Mutating a nanobody against a Rubrobacter TetR-type protein

The target is the HTH tetR-type domain-containing protein from Rubrobacter.

Target sequence: MARRTDPEKRERILESARRVFLEDGYEGARVAKIAAGAGVAVGTLYLYFDSKDAIAGALTERFFEKISDRVVPMFADLSTPQRIEAVVDAALAVAEEERVLFEIEKLPERSAQSFREQMVGALAESLEEQGLPPNLLPGDAPVLANLLASLMERAIYECLVWRTGDIGRYRRILKRIFVRLLLDRAPV

Starting nanobody, numbered sequentially: QVQLQESGGGLVQAGGSLRLSCAASGSTLTIIRRGWYRQAPGKQRELLASISFFGFADYADSVKDRFTISRDNAKNTVYLQINSLKPEDTAVYYCNSDVKTAGGESYDYWGQGTQVTVSS

Backbone model:
């Protein structure tokens, strides 16, 4: 019998895929194992996704939706240490939830690069609107935003992908760096 | 306060096309999702399409082959291209924007609507 899309079943397939990609790697992952883990037949899975690549694409979309929902809005008010520190915490939380994307990282897709550029652009615009940091030269906000994003990305790879870094230390030091770079605040 | 201004509606013959626009203005709130809805007389308002901050679009099954949502972040404007129009597409079309503050509060904003009339 032909099946219509079912949001719960789609989510089960994505969660099964997340687990299978983490266990077997992207190349080793099999659609049959993903379907079995989701409690669906292989034919049913293909009603939702045409390929392993389509499933990975859907996980990528889920990551960026979480970023837009939970992180990007915070850029609108970075006026206190607490708000800046919350960005670090939210970004690391989303990265941990979607760790599989960093472990199955494929060669850069143009859409993935575009999403990073949009996120960095949103941060840069918000910094300019808020005048943060004080005394930043006109036009430097995009460079600063890109460097802050790069520091966050490095911490994610060291702690969540390569597992060589202590996440507690990276979290604490990222917070100190971001607060000091964005706010002119005396030590407490 | 965000204000939404729709434009681009009007009278069109069946098989024709229109491009609806919705410009947002007001405070510097983050618009995390934008959508288009329609409501025909005596019908419930229905979601047609939505687009996320990063450009991921979702469509109602009834329109997914004929309608395209897009956004222009520089103009703070969302568009709905509506093609192959049918008389049953006659309705008031509404723009919606989901906004989230830095503190995590969510708000919905709606435009006044723009009439689309499709003649046989």
């Amino acid at each position: 019998m032909a099946r219509r899309t079912d949001p719960e079943k789609r989510e089960r397939i994505l969660e099964s895929a997340r687990r299978v990609f983490l266990e077997d790697g992207y190349e080793g992952a099999r659609v049959a194992k993903i379907a079995a883990g989701a409690g669906v037949a292989v034919g049913t899975l293909y009603l939702y996704f045409d390929s392993k690549d389509a499933i990975a694409g859907a996980l990528t979309e889920r990551f960026f939706e979480k970023i837009s929902d939970r992180v990007v809005p915070m850029f609108a008010d970075l006026s206190t240490p607490q708000r800046i520190e919350a960005v670090v915490d939210a970004a690391l939380a989303v990265a941990e939830e979607e760790r599989v994307l960093f472990e199955i990282e494929k060669l850069p897709e143009r859409s993935a690069q575009s999403f990073r550029e949009q996120m960095v652009g949103a941060l840069a615009e918000s910094l300019e609107e808020q005048g943060l940091p004080p005394n930043l030269l006109p036009g430097d906000a995009p460079v600063l935003a890109n460097l802050l994003a790069s520091l966050m990305e490095r911490a994610i790879y060291e702690c969540l992908v390569w597992r060589t870094g202590d996440i507690g230390r990276y979290r604490r030091i990222l917070k100190r760096i971001f607060v000091r770079l964005l706010l002119d605040r005396a030590p407490v | 306060q965000v204000q939404l201004q729709e434009s681009g509606g009007g009278l069109v013959q069946a098989g024709g096309s229109l491009r609806l626009s919705c410009a947002a203005s007001g405070s510097t709130l983050t618009i995390i999702r934008r959508g288009w809805y329609r409501q025909a007389p005596g019908k419930q308002r229905e979601l047609l399409a939505s687009i996320s901050f990063f450009g991921f679009a979702d469509y109602a099954d009834s329109v997914k082959d004929r309608f395209t949502i897009s956004r222009d972040n520089a103009k703070n404007t969302v568009y709905l291209q509506i093609n192959s129009l049918k008389p049953e597409d006659t309705a008031v079309y509404y723009c919606n924007s989901d906004v989230k503050t830095a503190g995590g509060e969510s708000y919905d904003y709606w435009g006044q609507g723009t009439q689309v009339t499709v003649s046989s």

All structures and effects were computed, not measured, with each effect obtained by comparing predicted interfaces.

R33T, in CDR1, made the nanobody far less likely to bind, by the model. R33 had formed a salt bridge with the target's E65, and the mutant could not be placed reliably. Threonine is short and uncharged, so losing that bridge was the probable cause. The starting design remained the template.

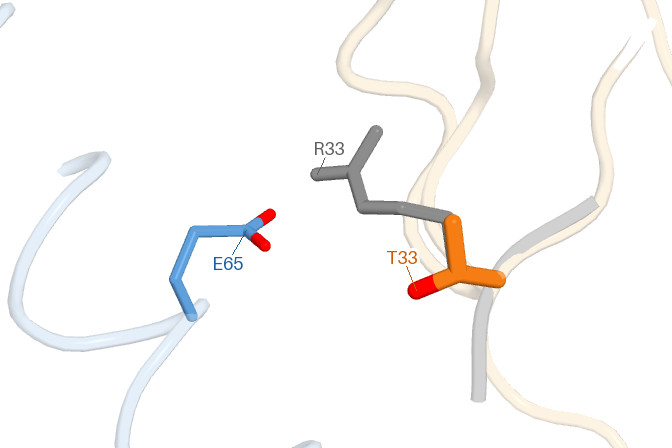
R33T laid onto the template's pose, with the old side chain gray, the new one orange and the target's E65 blue. The close-ups each come from a single predicted structure, whose polar contacts are dashed; the description keeps to bonds found in a majority of the models.

The pairing of T30Y in CDR1 with F56Y in CDR2 ranked far worse and was discarded. T30 had rested against the target's P73, and F56 against its E61, F64 and F115. The mutant's position was uncertain. Either the added bulk at 30 or the new hydroxyl at 56 could have been responsible.

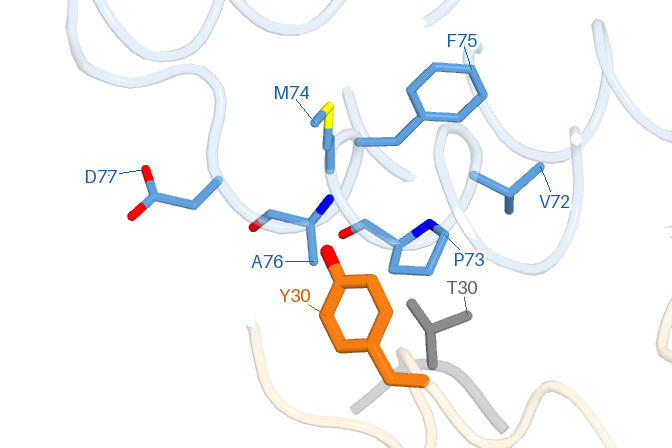
T30Y laid onto the template's pose, with target residues V72 through D77.

With K100R and T101S in CDR3, predicted binding was reduced. K100 had made a salt bridge with the target's D69 and leaned on its P73, which T101 only grazed. Arginine preserves the charge but has a broader tip, while serine lacks threonine's methyl group. No dependable binding mode emerged to show which mattered, and neither was kept.

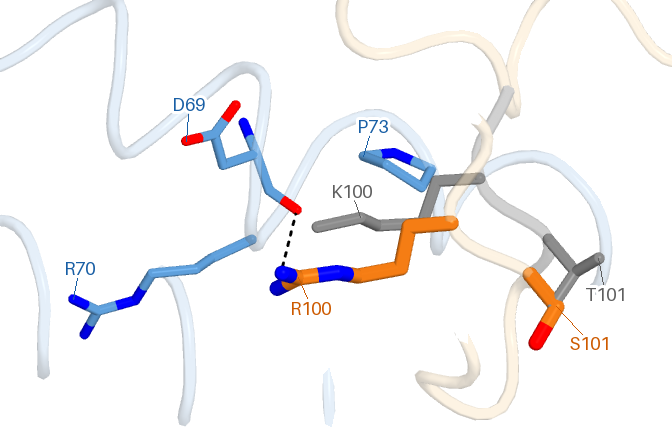
K100R and T101S with target residues D69, R70 and P73.

I32L, in CDR1, gave a much poorer predicted binder. I32 had only brushed the target's S68, D69 and P73, yet moving one methyl branch left the model unsure of the complex. Such light contacts did not explain the drop, and the template was retained.

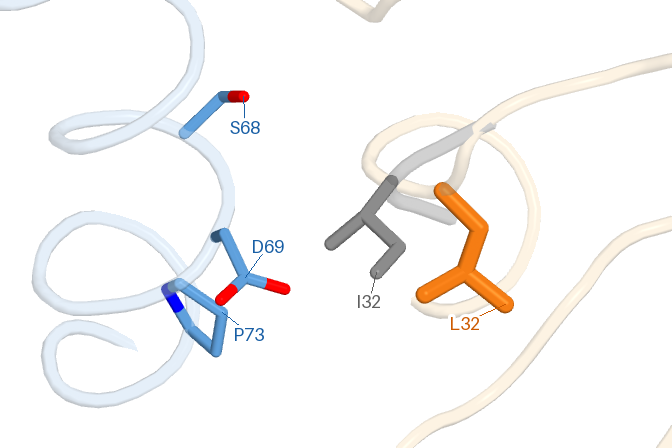
I32L laid onto the template's pose, with target residues S68, D69 and P73.

Together, R33Y and F56M were predicted to be strongly deleterious and were dropped. Tyrosine could not supply the positive charge that had paired with the target's E65, and methionine replaced the flat ring against its F64 and F115 with a flexible chain. Either could explain why no arrangement was convincing.

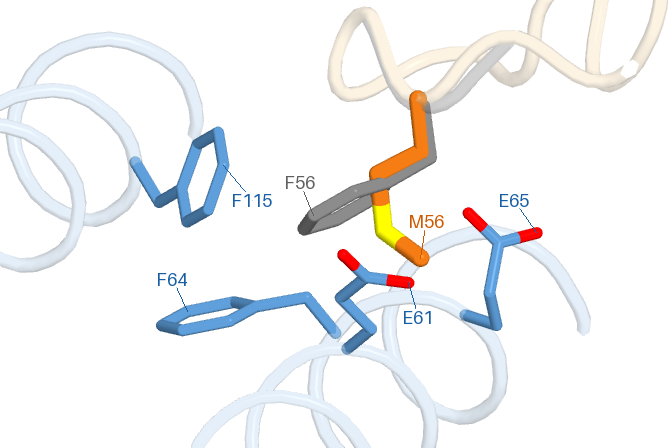
F56M laid onto the template's pose, with target residues E61, F64, E65 and F115.

The mutant carrying F54V in CDR2 and V99A in CDR3 ranked better and became the template. F54 had lain against the target's F64, I67, S68, V72, F115, Q118 and M119. The smaller V54 touched E65 and F115 and made a backbone hydrogen bond to S114, while position 99 had no steady contact before or after.

The whole nanobody also shifted. Its T30 gained contact with the target's V72, its S52 now packed against E65, and its F53 left S68 and reached Q118, while its K100 lost the salt bridge to D69. Removing a large ring may have let the loops settle differently, although V99A could have contributed.

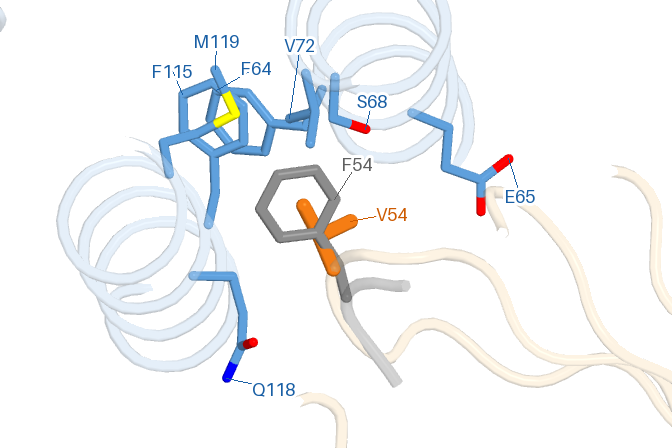
F54V with target residues F64, E65, S68, V72, F115, Q118 and M119.

F53Y, in CDR2, was predicted to be roughly neutral. F53 had touched the target's V72, Q118 and A122. Tyrosine kept V72 and A122 but not Q118, and the nanobody's V54 lost its hydrogen bond to S114. The ring common to both residues seemed sufficient here, and the template kept phenylalanine.

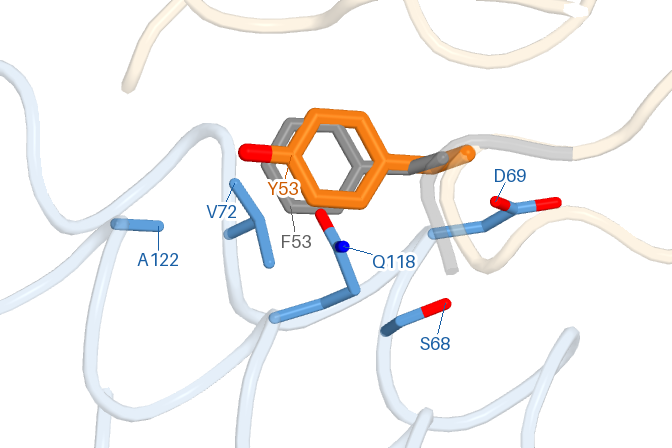
F53Y with target residues S68, D69, V72, Q118 and A122.

After R33E, predicted binding was sharply reduced, and the mutant was set aside. The model found no trustworthy complex once the arginine bridging to the target's E65 was gone. Glutamate would put like charges face to face, but uncharged threonine had also fared badly, suggesting that the arginine itself was needed.

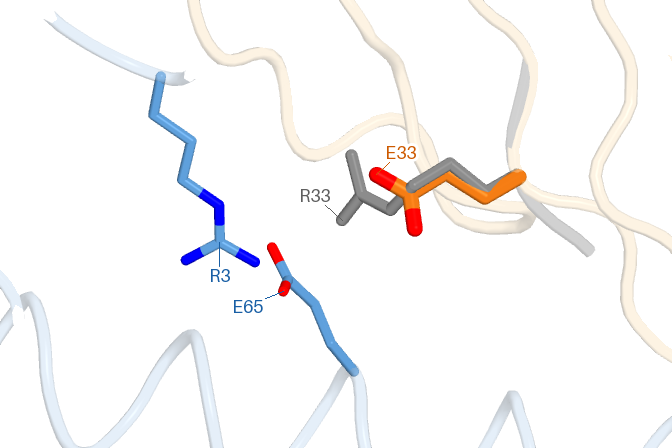
R33E laid onto the template's pose, with target residues R3 and E65.

Combining F56W with T101R gave a far poorer predicted binder, which was not kept. In this template, F56 sat against the target's E61, F64, E65 and S111, and T101 skimmed its P73. Both replacements were larger and might have crowded the interface, but the placement was too doubtful to tell.

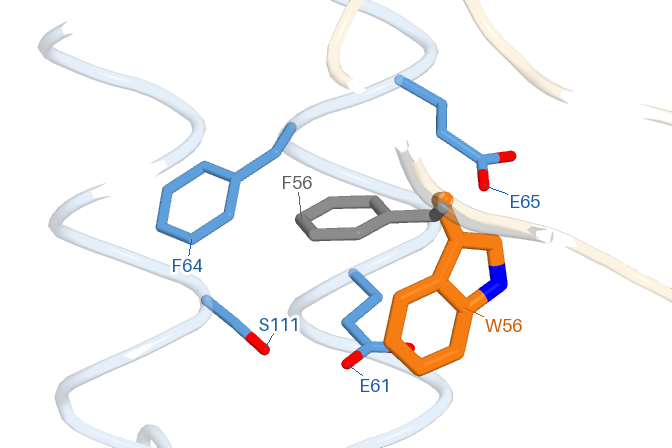
F56W laid onto the template's pose, with target residues E61, F64, E65 and S111.

S52K, in CDR2, ranked far worse, leaving the template as it was. S52 had nestled against the target's E65, and the mutant had no well-defined position. Lysine might seem a natural partner for glutamate, but it may have been too long for this spot or competed with the nanobody's R33.

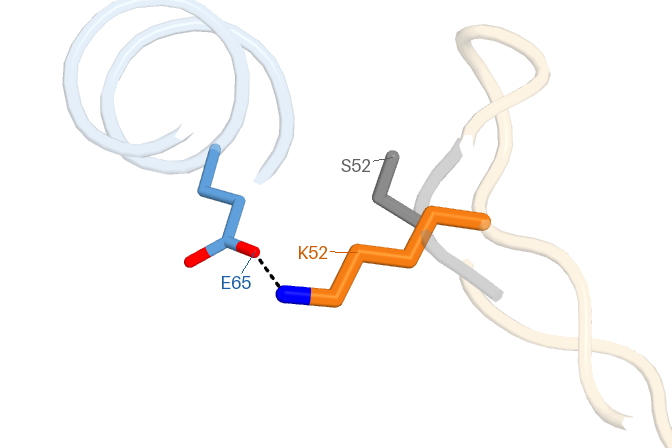
S52K with target residue E65.

By the model, F56P left the nanobody much less likely to bind, and it was rejected. Proline could hardly cover the target's E61, F64, E65 and S111 as the aromatic ring had, and it also constrains the backbone. Either effect might explain the loss of a reliable binding mode.

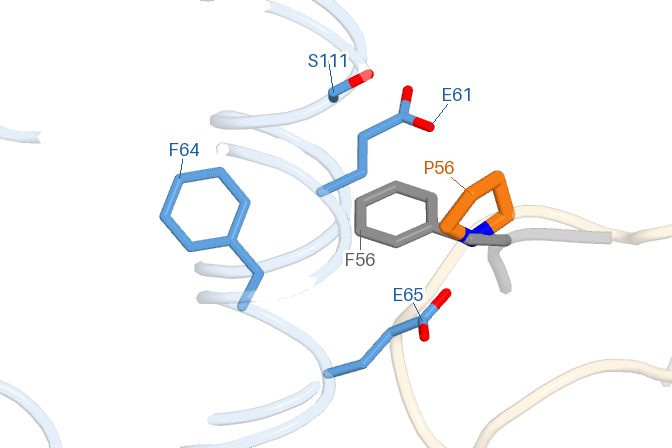
F56P laid onto the template's pose, with target residues E61, F64, E65 and S111.

I32S with the CDR3 mutation G103N was predicted to be highly deleterious, so neither was adopted. I32 now pressed against the target's D69 and P73, while G103 lay at the fringe of its R83. Serine offers little nonpolar surface, and asparagine reduces a loop's freedom. The uncertain complex could not separate these explanations.

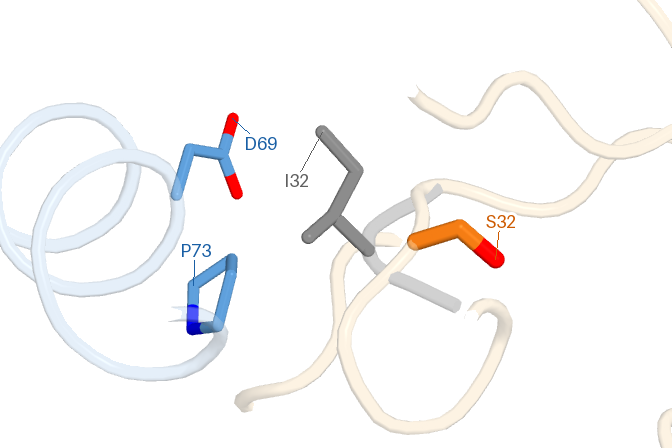
I32S laid onto the template's pose, with target residues D69 and P73.

F56N alone greatly reduced predicted binding and was not carried forward. A small polar amide replaced the ring beside the target's F64, and the model could no longer position the nanobody with confidence. As with proline, the loss of a broad hydrophobic face was a plausible reason.

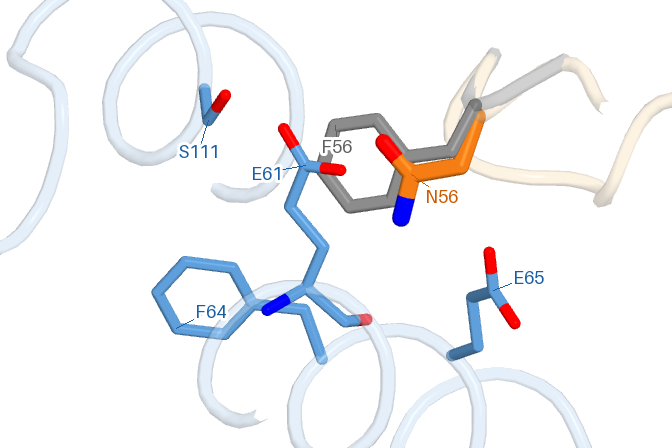
F56N laid onto the template's pose, with target residues E61, F64, E65 and S111.

I32L, tried on the current template, gave a better predicted binder and was adopted. Leucine touched the target's D69 and P73 just as isoleucine had, and the nanobody's F56 lost contact with E65, so the contacts did not explain the gain. The same mutation had ranked far worse before F54V and V99A. Its effect evidently depended on the background, perhaps because the shifted nanobody had room for leucine's shape.

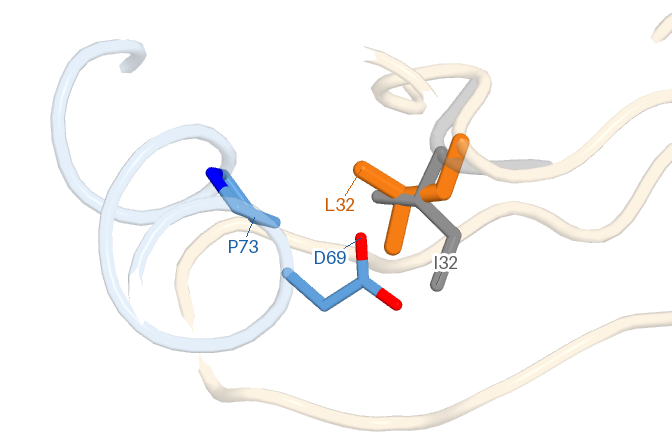
I32L with target residues D69 and P73.

The mutant with L32F and F56N ranked far worse and was discarded. L32 had fitted against the target's D69 and P73, and F56 against its E61, F64 and S111; the mutant had no credible placement. Since F56N had already been damaging alone, this said little about phenylalanine at 32.

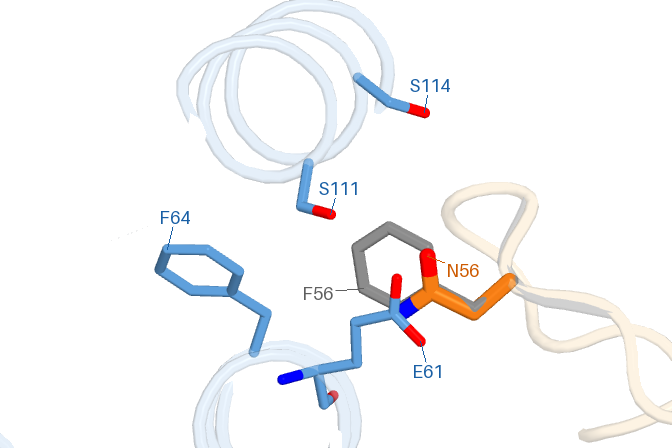
F56N laid onto the template's pose, with target residues E61, F64, S111 and S114.

With T30V and F56I, the nanobody was far less likely to bind, by the model, and the template stood. Valine removed the hydroxyl from a residue touching the target's V72 and P73, while isoleucine put a branched chain beside its F64. The complex was poorly defined. Losing the ring at 56 again was a likely cause, though T30V was never tested alone.

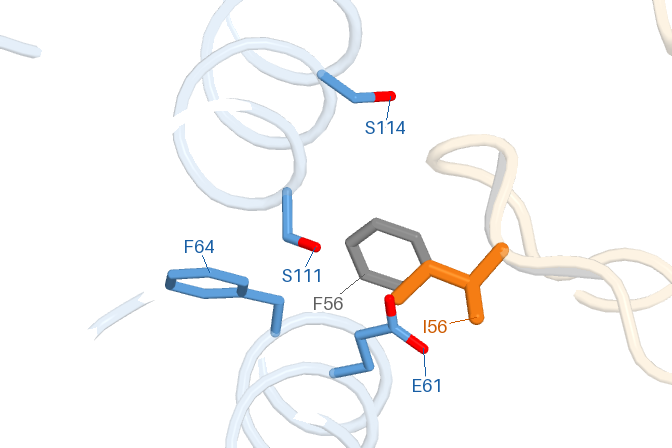
F56I laid onto the template's pose, with target residues E61, F64, S111 and S114.

R34M in CDR1 and S106G in CDR3 together improved predicted binding and were carried forward. Neither position contacted the target steadily, before or after. However, the nanobody's K100 gained a hydrogen bond to the backbone of the target's D69. Removing a charge or loosening CDR3 may have adjusted the loops indirectly, but neither mutation could be credited alone.

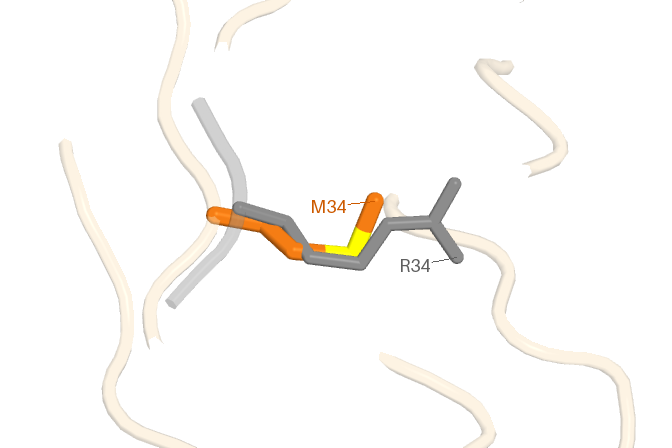
R34M, with no target residue near enough to be drawn.

This last mutant was the best overall. With I32L, R34M, F54V, V99A and S106G, it ranked far better than the starting design and had a confidently predicted interface.

Final nanobody: QVQLQESGGGLVQAGGSLRLSCAASGSTLTILRMGWYRQAPGKQRELLASISFVGFADYADSVKDRFTISRDNAKNTVYLQINSLKPEDTAVYYCNSDAKTAGGEGYDYWGQGTQVTVSS

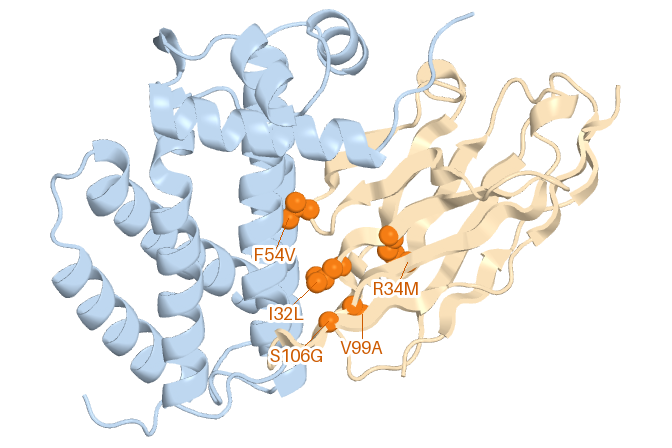
The final complex, with the target pale blue, the nanobody pale orange and side chains that differ from the start as orange spheres.

On this largely helical site, the predictions favor arginine at nanobody position 33, bridging to the target's E65, with a small serine at 52 beside it. They favor phenylalanine at 56 against the target's E61, F64 and S111, since every mutant that replaced it ranked far worse. Position 53 accepts either phenylalanine or tyrosine against the target's V72 and A122. Valine at 54, introduced alongside A99, meets its F115 and Q118 and hydrogen bonds through the backbone to S114.

Around the target's P73, the favored nanobody residues are threonine at 30, lysine at 100 and, in this background, leucine at 32. The framework adds D61 against the target's T5 and a hydrogen bond from N73 to its Q118. The predictions argue against removing the charge at 33, replacing the phenylalanine at 56 or putting lysine at 52, and against assuming that a mutation will behave the same way once the binder has shifted.